Student: What is the target, and where does the binder sit?

Tutor: It is HolC, the chi subunit of DNA polymerase III, from Betaproteobacteria. An 82-residue helical minibinder lies against a patch of its helices and loops. All structures and binding effects here are computed, by scoring modelled interfaces, and none is measured.

Student: The target sequence is: MTRVEFFFNVPDKLAKVAELCDRAVAKRRQLTIFTQDDVMSANVQALLWQHSATSFLPSAYPGSPEQDDVAIIVDKEGTQLLQDDILINLKAEHPPFFSRFKYLVELVGADDADKALARARYKFYRDRGYQIKSTDESAS

The starting binder is: GKEAAYQMFKNYSKAQLEKTLAQAKKGSSNQQAALDHLAKMSGETTSKKEKAKIGRLTNLVKRHKATTIDYIAVLIQLLAQV

Which target residues make up the site?

Tutor: They include Q45, W49, Q50 and D69 in helices, and S52, A53, F56, S59 and E66 in loops.

Student: The first mutant is Y12I, at a binder loop residue with no steady target contact. What happens?

Tutor: It is less likely to bind than the start, by the model, and has no reliable pose. The contacts do not explain why.

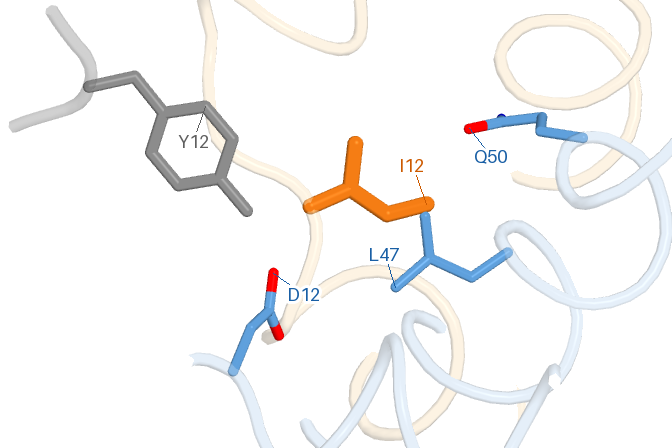
Y12I with target D12, L47 and Q50; close-ups show the old side chain in gray, the new in orange and target residues in blue. The close-ups each come from a single predicted structure, whose polar contacts are dashed; some don't hold up in repeat predictions, and the text doesn't count them.

Student: What about L57K? That leucine, in binder helix 3, rests against target D69.

Tutor: The modelled interface deteriorates, and the binder's placement is uncertain. Lysine could in principle pair with aspartate, but leucine's nonpolar packing may matter more.

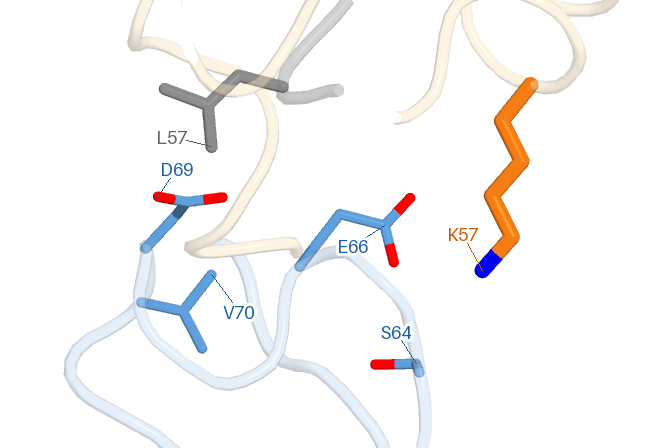
L57K with target S64, E66, D69 and V70.

Student: M8K replaces a methionine in binder helix 1 that touches target N43.

Tutor: That mutant is inferior by the score, with no dependable pose. A charge may be poorly accommodated where methionine lies.

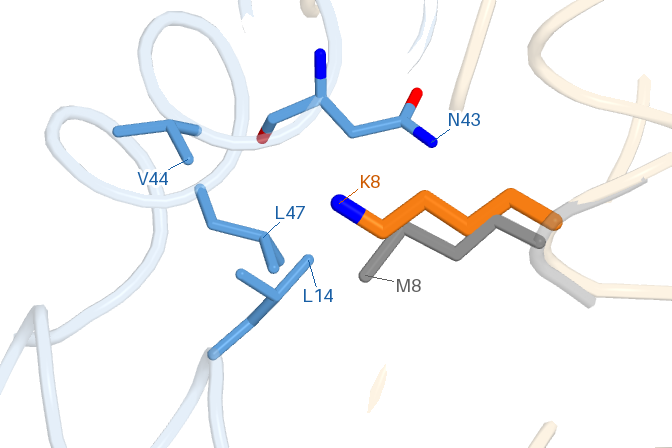
M8K with target L14, N43, V44 and L47.

Student: And A5R/A34V? Binder A5, in helix 1, has no consistent contact, while A34, in helix 2, meets target F56.

Tutor: Binding is less likely, by the model, and no clear pose emerges. Valine might crowd the target's ring, though the arginine could also be responsible.

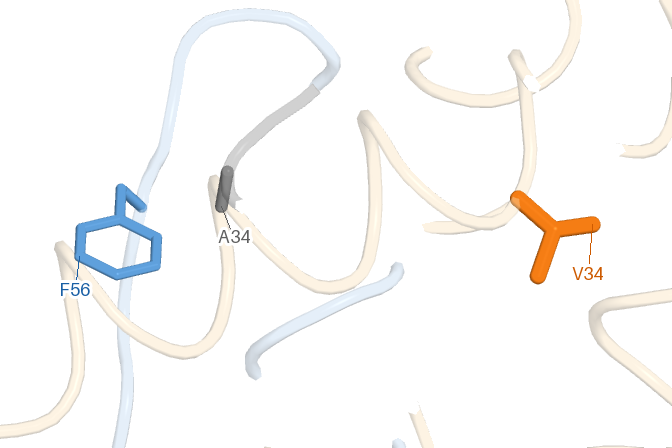
A34V with target F56.

Student: Q23D changes a glutamine in binder helix 2 that lies against target Q50.

Tutor: The modelled interface improves greatly, making this the best design so far. Aspartate still meets target Q50, binder K26 gains a hydrogen bond to that residue's backbone, and binder A34 now touches target W49. A short, acidic side chain may let the helix settle more snugly.

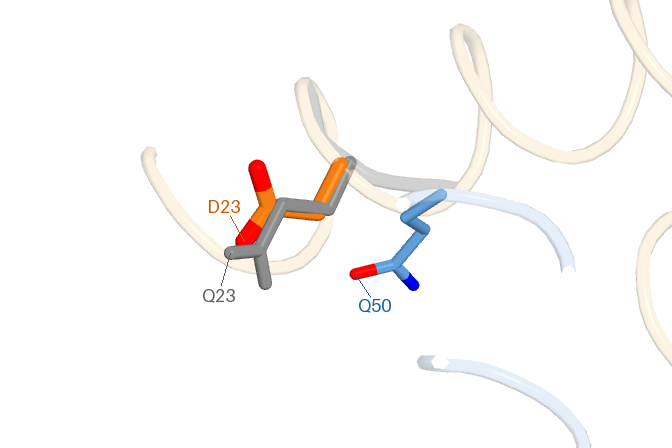
Q23D with target Q50.

Student: With D23 carried forward, what does A4E/L60M do? Binder A4, in helix 1, has no steady partner, and L60, in helix 3, touches target E66.

Tutor: It is far inferior by the score. Methionine reaches target W49, S59, A60 and E66, and binder H64 gains contact with target Q45, but the glutamate sits near the like charge of target D38. Binder K26 and H64 lose their hydrogen bonds to target Q50 and W49, and binder L57 leaves target D69. Repulsion, crowding or both could outweigh the added packing.

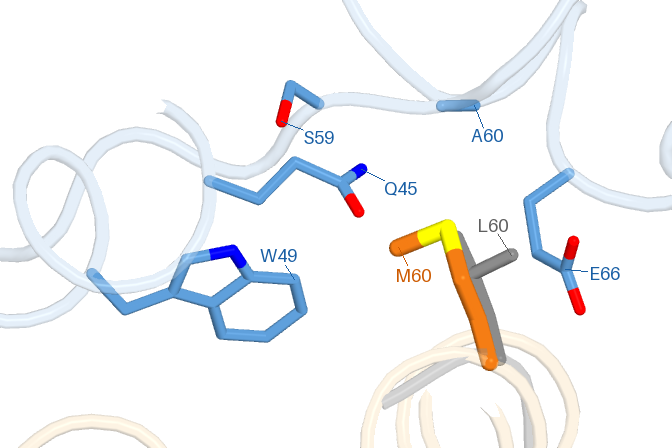
L60M with target Q45, W49, S59, A60 and E66.

Student: Suppose that leucine beside target E66 changes alone, as L60N.

Tutor: The modelled interface deteriorates sharply, leaving no trustworthy pose. Polar asparagine probably cannot replace leucine's packing against the glutamate's carbon chain.

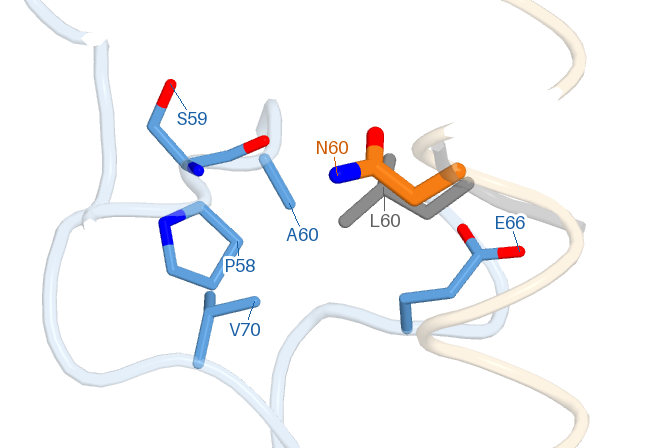
L60N with target P58, S59, A60, E66 and V70.

Student: G43K alters a glycine in binder helix 2 that has no regular target contact.

Tutor: By the model, it is much less likely to bind. Lysine finds no steady partner either, so the contacts offer no explanation.

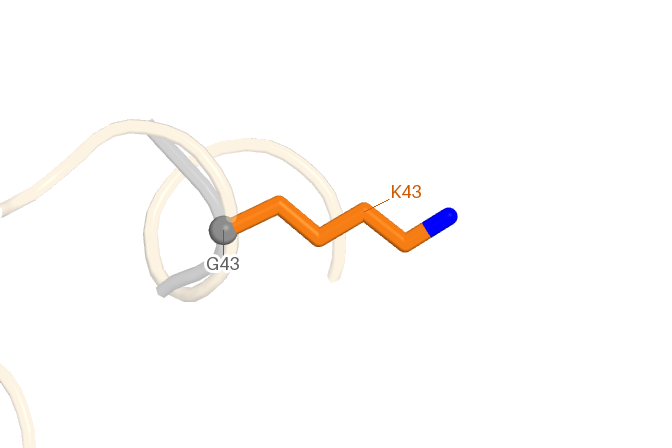
G43K, with no target residue close enough to draw.

Student: How does D23L/A24L fare? In binder helix 2, D23 leans on target Q50 and A24 just grazes it.

Tutor: It is far inferior by the score and cannot be placed with confidence. Two greasy side chains may suit the polar glutamine poorly, but their effects cannot be separated.

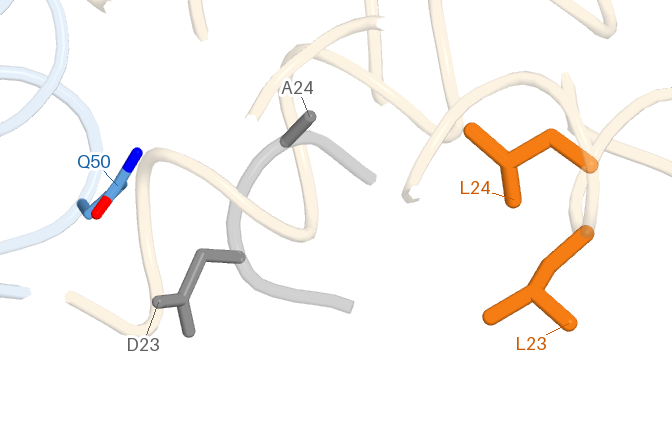
D23L/A24L with target Q50.

Student: Take N30M/H64T. Binder N30, in helix 2, hydrogen-bonds to the backbone of target W49 and touches target A53. Binder H64, in helix 3, both presses against and hydrogen-bonds to that tryptophan.

Tutor: The modelled interface deteriorates greatly, and the binder adopts a different pose. Methionine meets target N43 and A46, with a backbone hydrogen bond to Q50, while threonine meets target A42. Removing both polar links to the tryptophan plausibly frees the binder to shift.

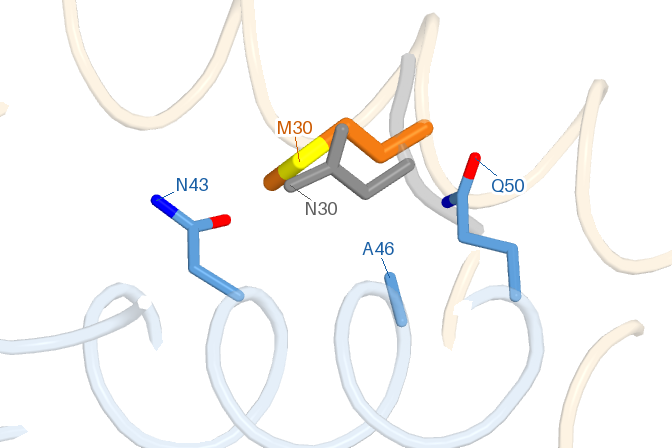
N30M with target N43, A46 and Q50.

Student: A24Y/N30L changes the alanine skimming target Q50 and the asparagine bonded to the backbone of target W49.

Tutor: Binding becomes far less likely, by the model, with no settled pose. Leucine's side chain cannot make that hydrogen bond and tyrosine adds bulk, so either could contribute.

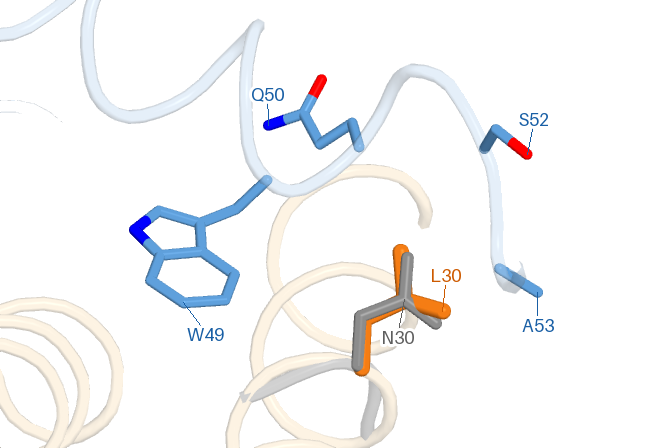
N30L with target W49, Q50, S52 and A53.

Student: What of G27F/K53R? Binder G27, in helix 2, lightly brushes target W49 and Q50, and binder K53, in helix 3, rests on target D69.

Tutor: By the score it is far inferior, and its pose is unresolved. Arginine keeps the charge, so a ring squeezed into glycine's space is the likelier cause, though neither substitution appears alone.

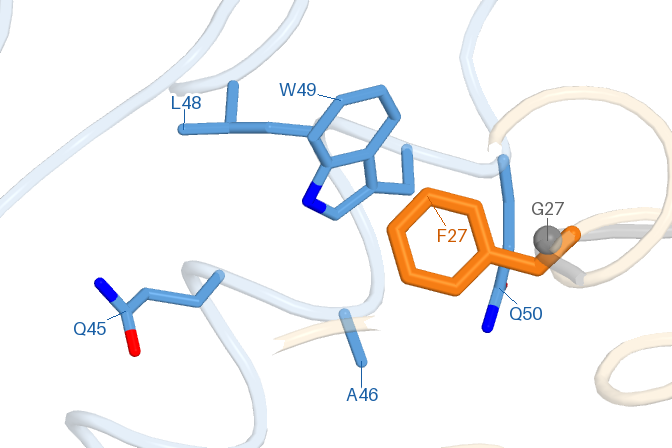
G27F with target Q45, A46, L48, W49 and Q50.

Student: In the best design so far, binder M8 only just reaches target A42 and N43. What does M8A do?

Tutor: The modelled interface deteriorates severely, with no reliable placement. Taken with M8K, this suggests that a long, nonpolar side chain matters here, perhaps partly to support the binder's own fold.

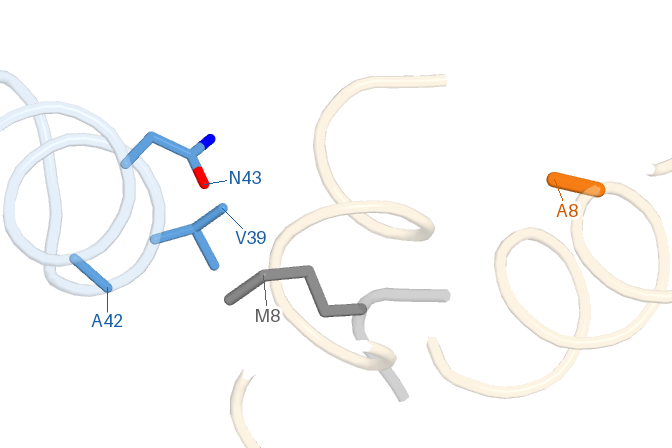
M8A with target V39, A42 and N43.

Student: D23Y puts a ring in place of the aspartate against target Q50.

Tutor: That mutant is much less likely to bind, by the model, and lacks a convincing pose. Added bulk or lost charge may be the reason.

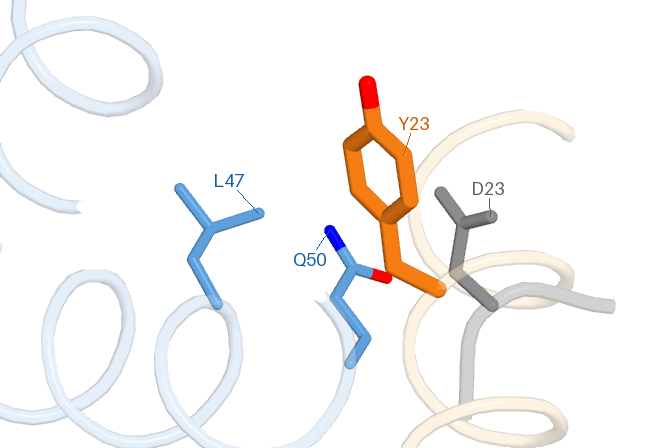
D23Y with target L47 and Q50.

Student: And N30Q, at the asparagine that bonds to the backbone of target W49 and touches target A53?

Tutor: It comes out far inferior by the score, with no secure pose. Glutamine has the same amide one carbon farther out, so the hydrogen bond probably depends on exact reach.

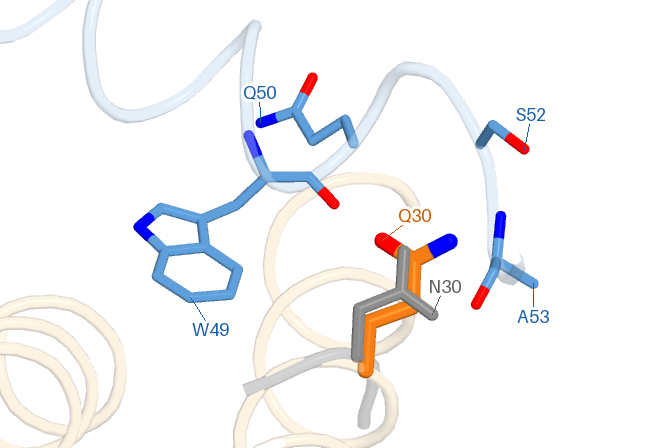
N30Q with target W49, Q50, S52 and A53.

Student: D23N/R63K changes the aspartate beside target Q50 and an arginine in binder helix 3 that forms a salt bridge with target E66.

Tutor: By the model, binding is far less likely. Asparagine keeps the contact and lysine keeps the salt bridge, so the contacts do not account for it. Aspartate's charge or arginine's shape might matter.

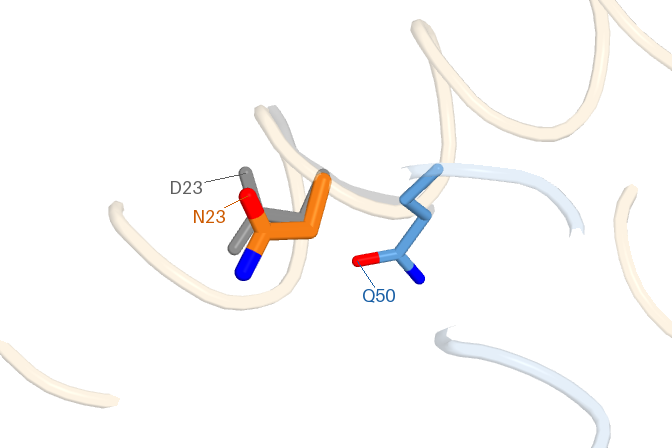
D23N with target Q50.

Student: How about A24S/H64Q? Binder A24 grazes target Q50, while binder H64 lies against target W49 and hydrogen-bonds to it.

Tutor: The modelled interface improves, and both substitutions enter the best design so far. Serine still only skims target Q50. Glutamine keeps the bond to target W49 and adds one to the backbone of target S59. Its flexible amide may bridge them well, although serine's share is unknown.

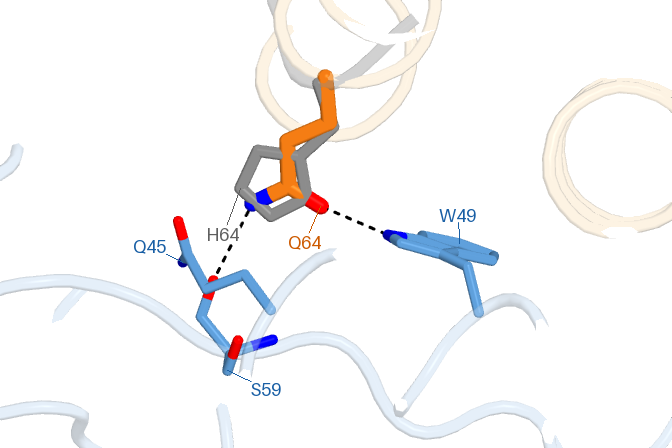
H64Q with target Q45, W49 and S59.

Student: On that design, L38Y replaces a leucine in binder helix 2 that sits against target F56.

Tutor: It is superior by the score and becomes the best design so far. Tyrosine itself only brushes target P58, but binder A33 and H37 now meet target F56. Binder R56 gains packing against target D69, while binder K26 loses its packing against target Q50. The benefit seems indirect, through a better fit around the phenylalanine.

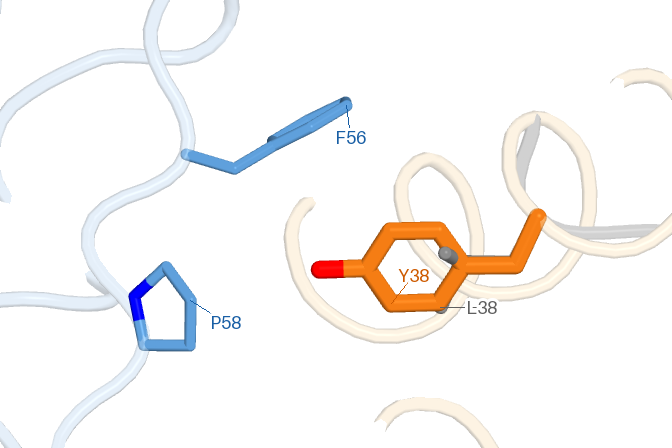
L38Y with target F56 and P58.

Student: D23Q/Y38L restores two starting residues, replacing the aspartate against target Q50 and the tyrosine near target P58.

Tutor: The modelled interface deteriorates greatly, and no firm pose remains. This agrees with the separate gains from Q23D and L38Y, and suggests that binder S24 and Q64 cannot compensate for losing both.

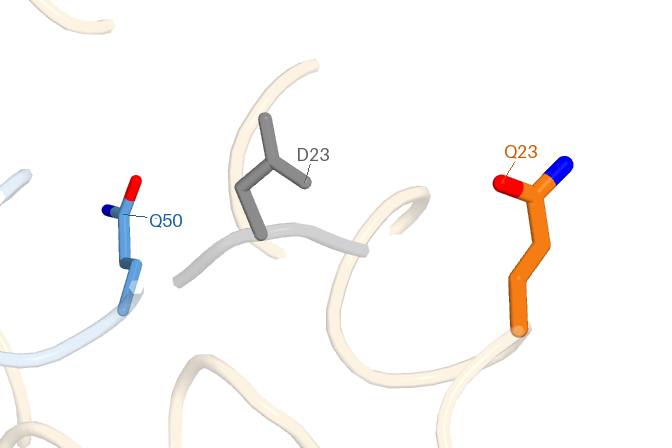
D23Q with target Q50.

Student: Which design is best overall?

Tutor: The one carrying Q23D/A24S/L38Y/H64Q. It is far more likely to bind than the start, by the model, and its interface is confidently predicted.

Its sequence is: GKEAAYQMFKNYSKAQLEKTLADSKKGSSNQQAALDHYAKMSGETTSKKEKAKIGRLTNLVKRQKATTIDYIAVLIQLLAQV

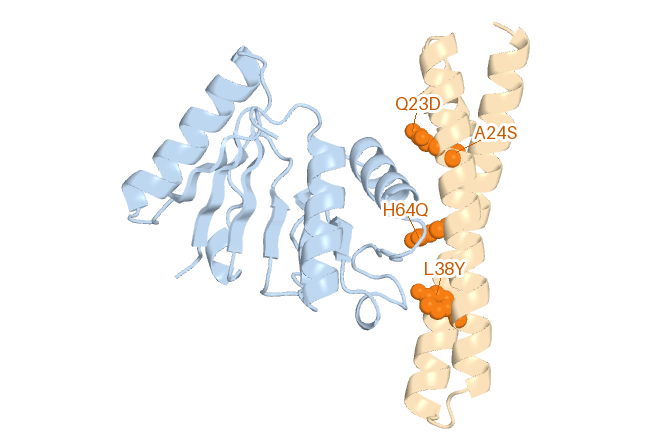
The final complex, with the target pale blue, the binder pale orange and side chains that differ from the start as orange spheres.

Student: So what does this target want from a binder?

Tutor: The predictions favor precisely sized polar groups around target W49 and Q50. On the binder, that means aspartate at 23 against target Q50, asparagine at 30 bonding to the backbone of target W49 and S52, and glutamine at 64, accompanied by serine at 24, bonding to target Q45, W49 and the S59 backbone.

They also favor close packing on the aromatic rings, with binder Q31, A34 and V61 against target W49, and binder A33, A34 and H37 against target F56, apparently helped by tyrosine at 38. The acidic target residues E66 and D69 take salt bridges from binder R63 and R56, and packing from binder K53, L57 and L60. Binder M8, which ends up against target V39, is best left long and nonpolar.

On the binder, the predictions argue against a bulky ring at 23, a longer side chain at 30, lysine at 57 and asparagine at 60. Paired substitutions warn, less firmly, against bulk at 27 or 34 and an acid near target D38. Even binder Y12 and G43, without steady target contacts, cannot be assumed free to change.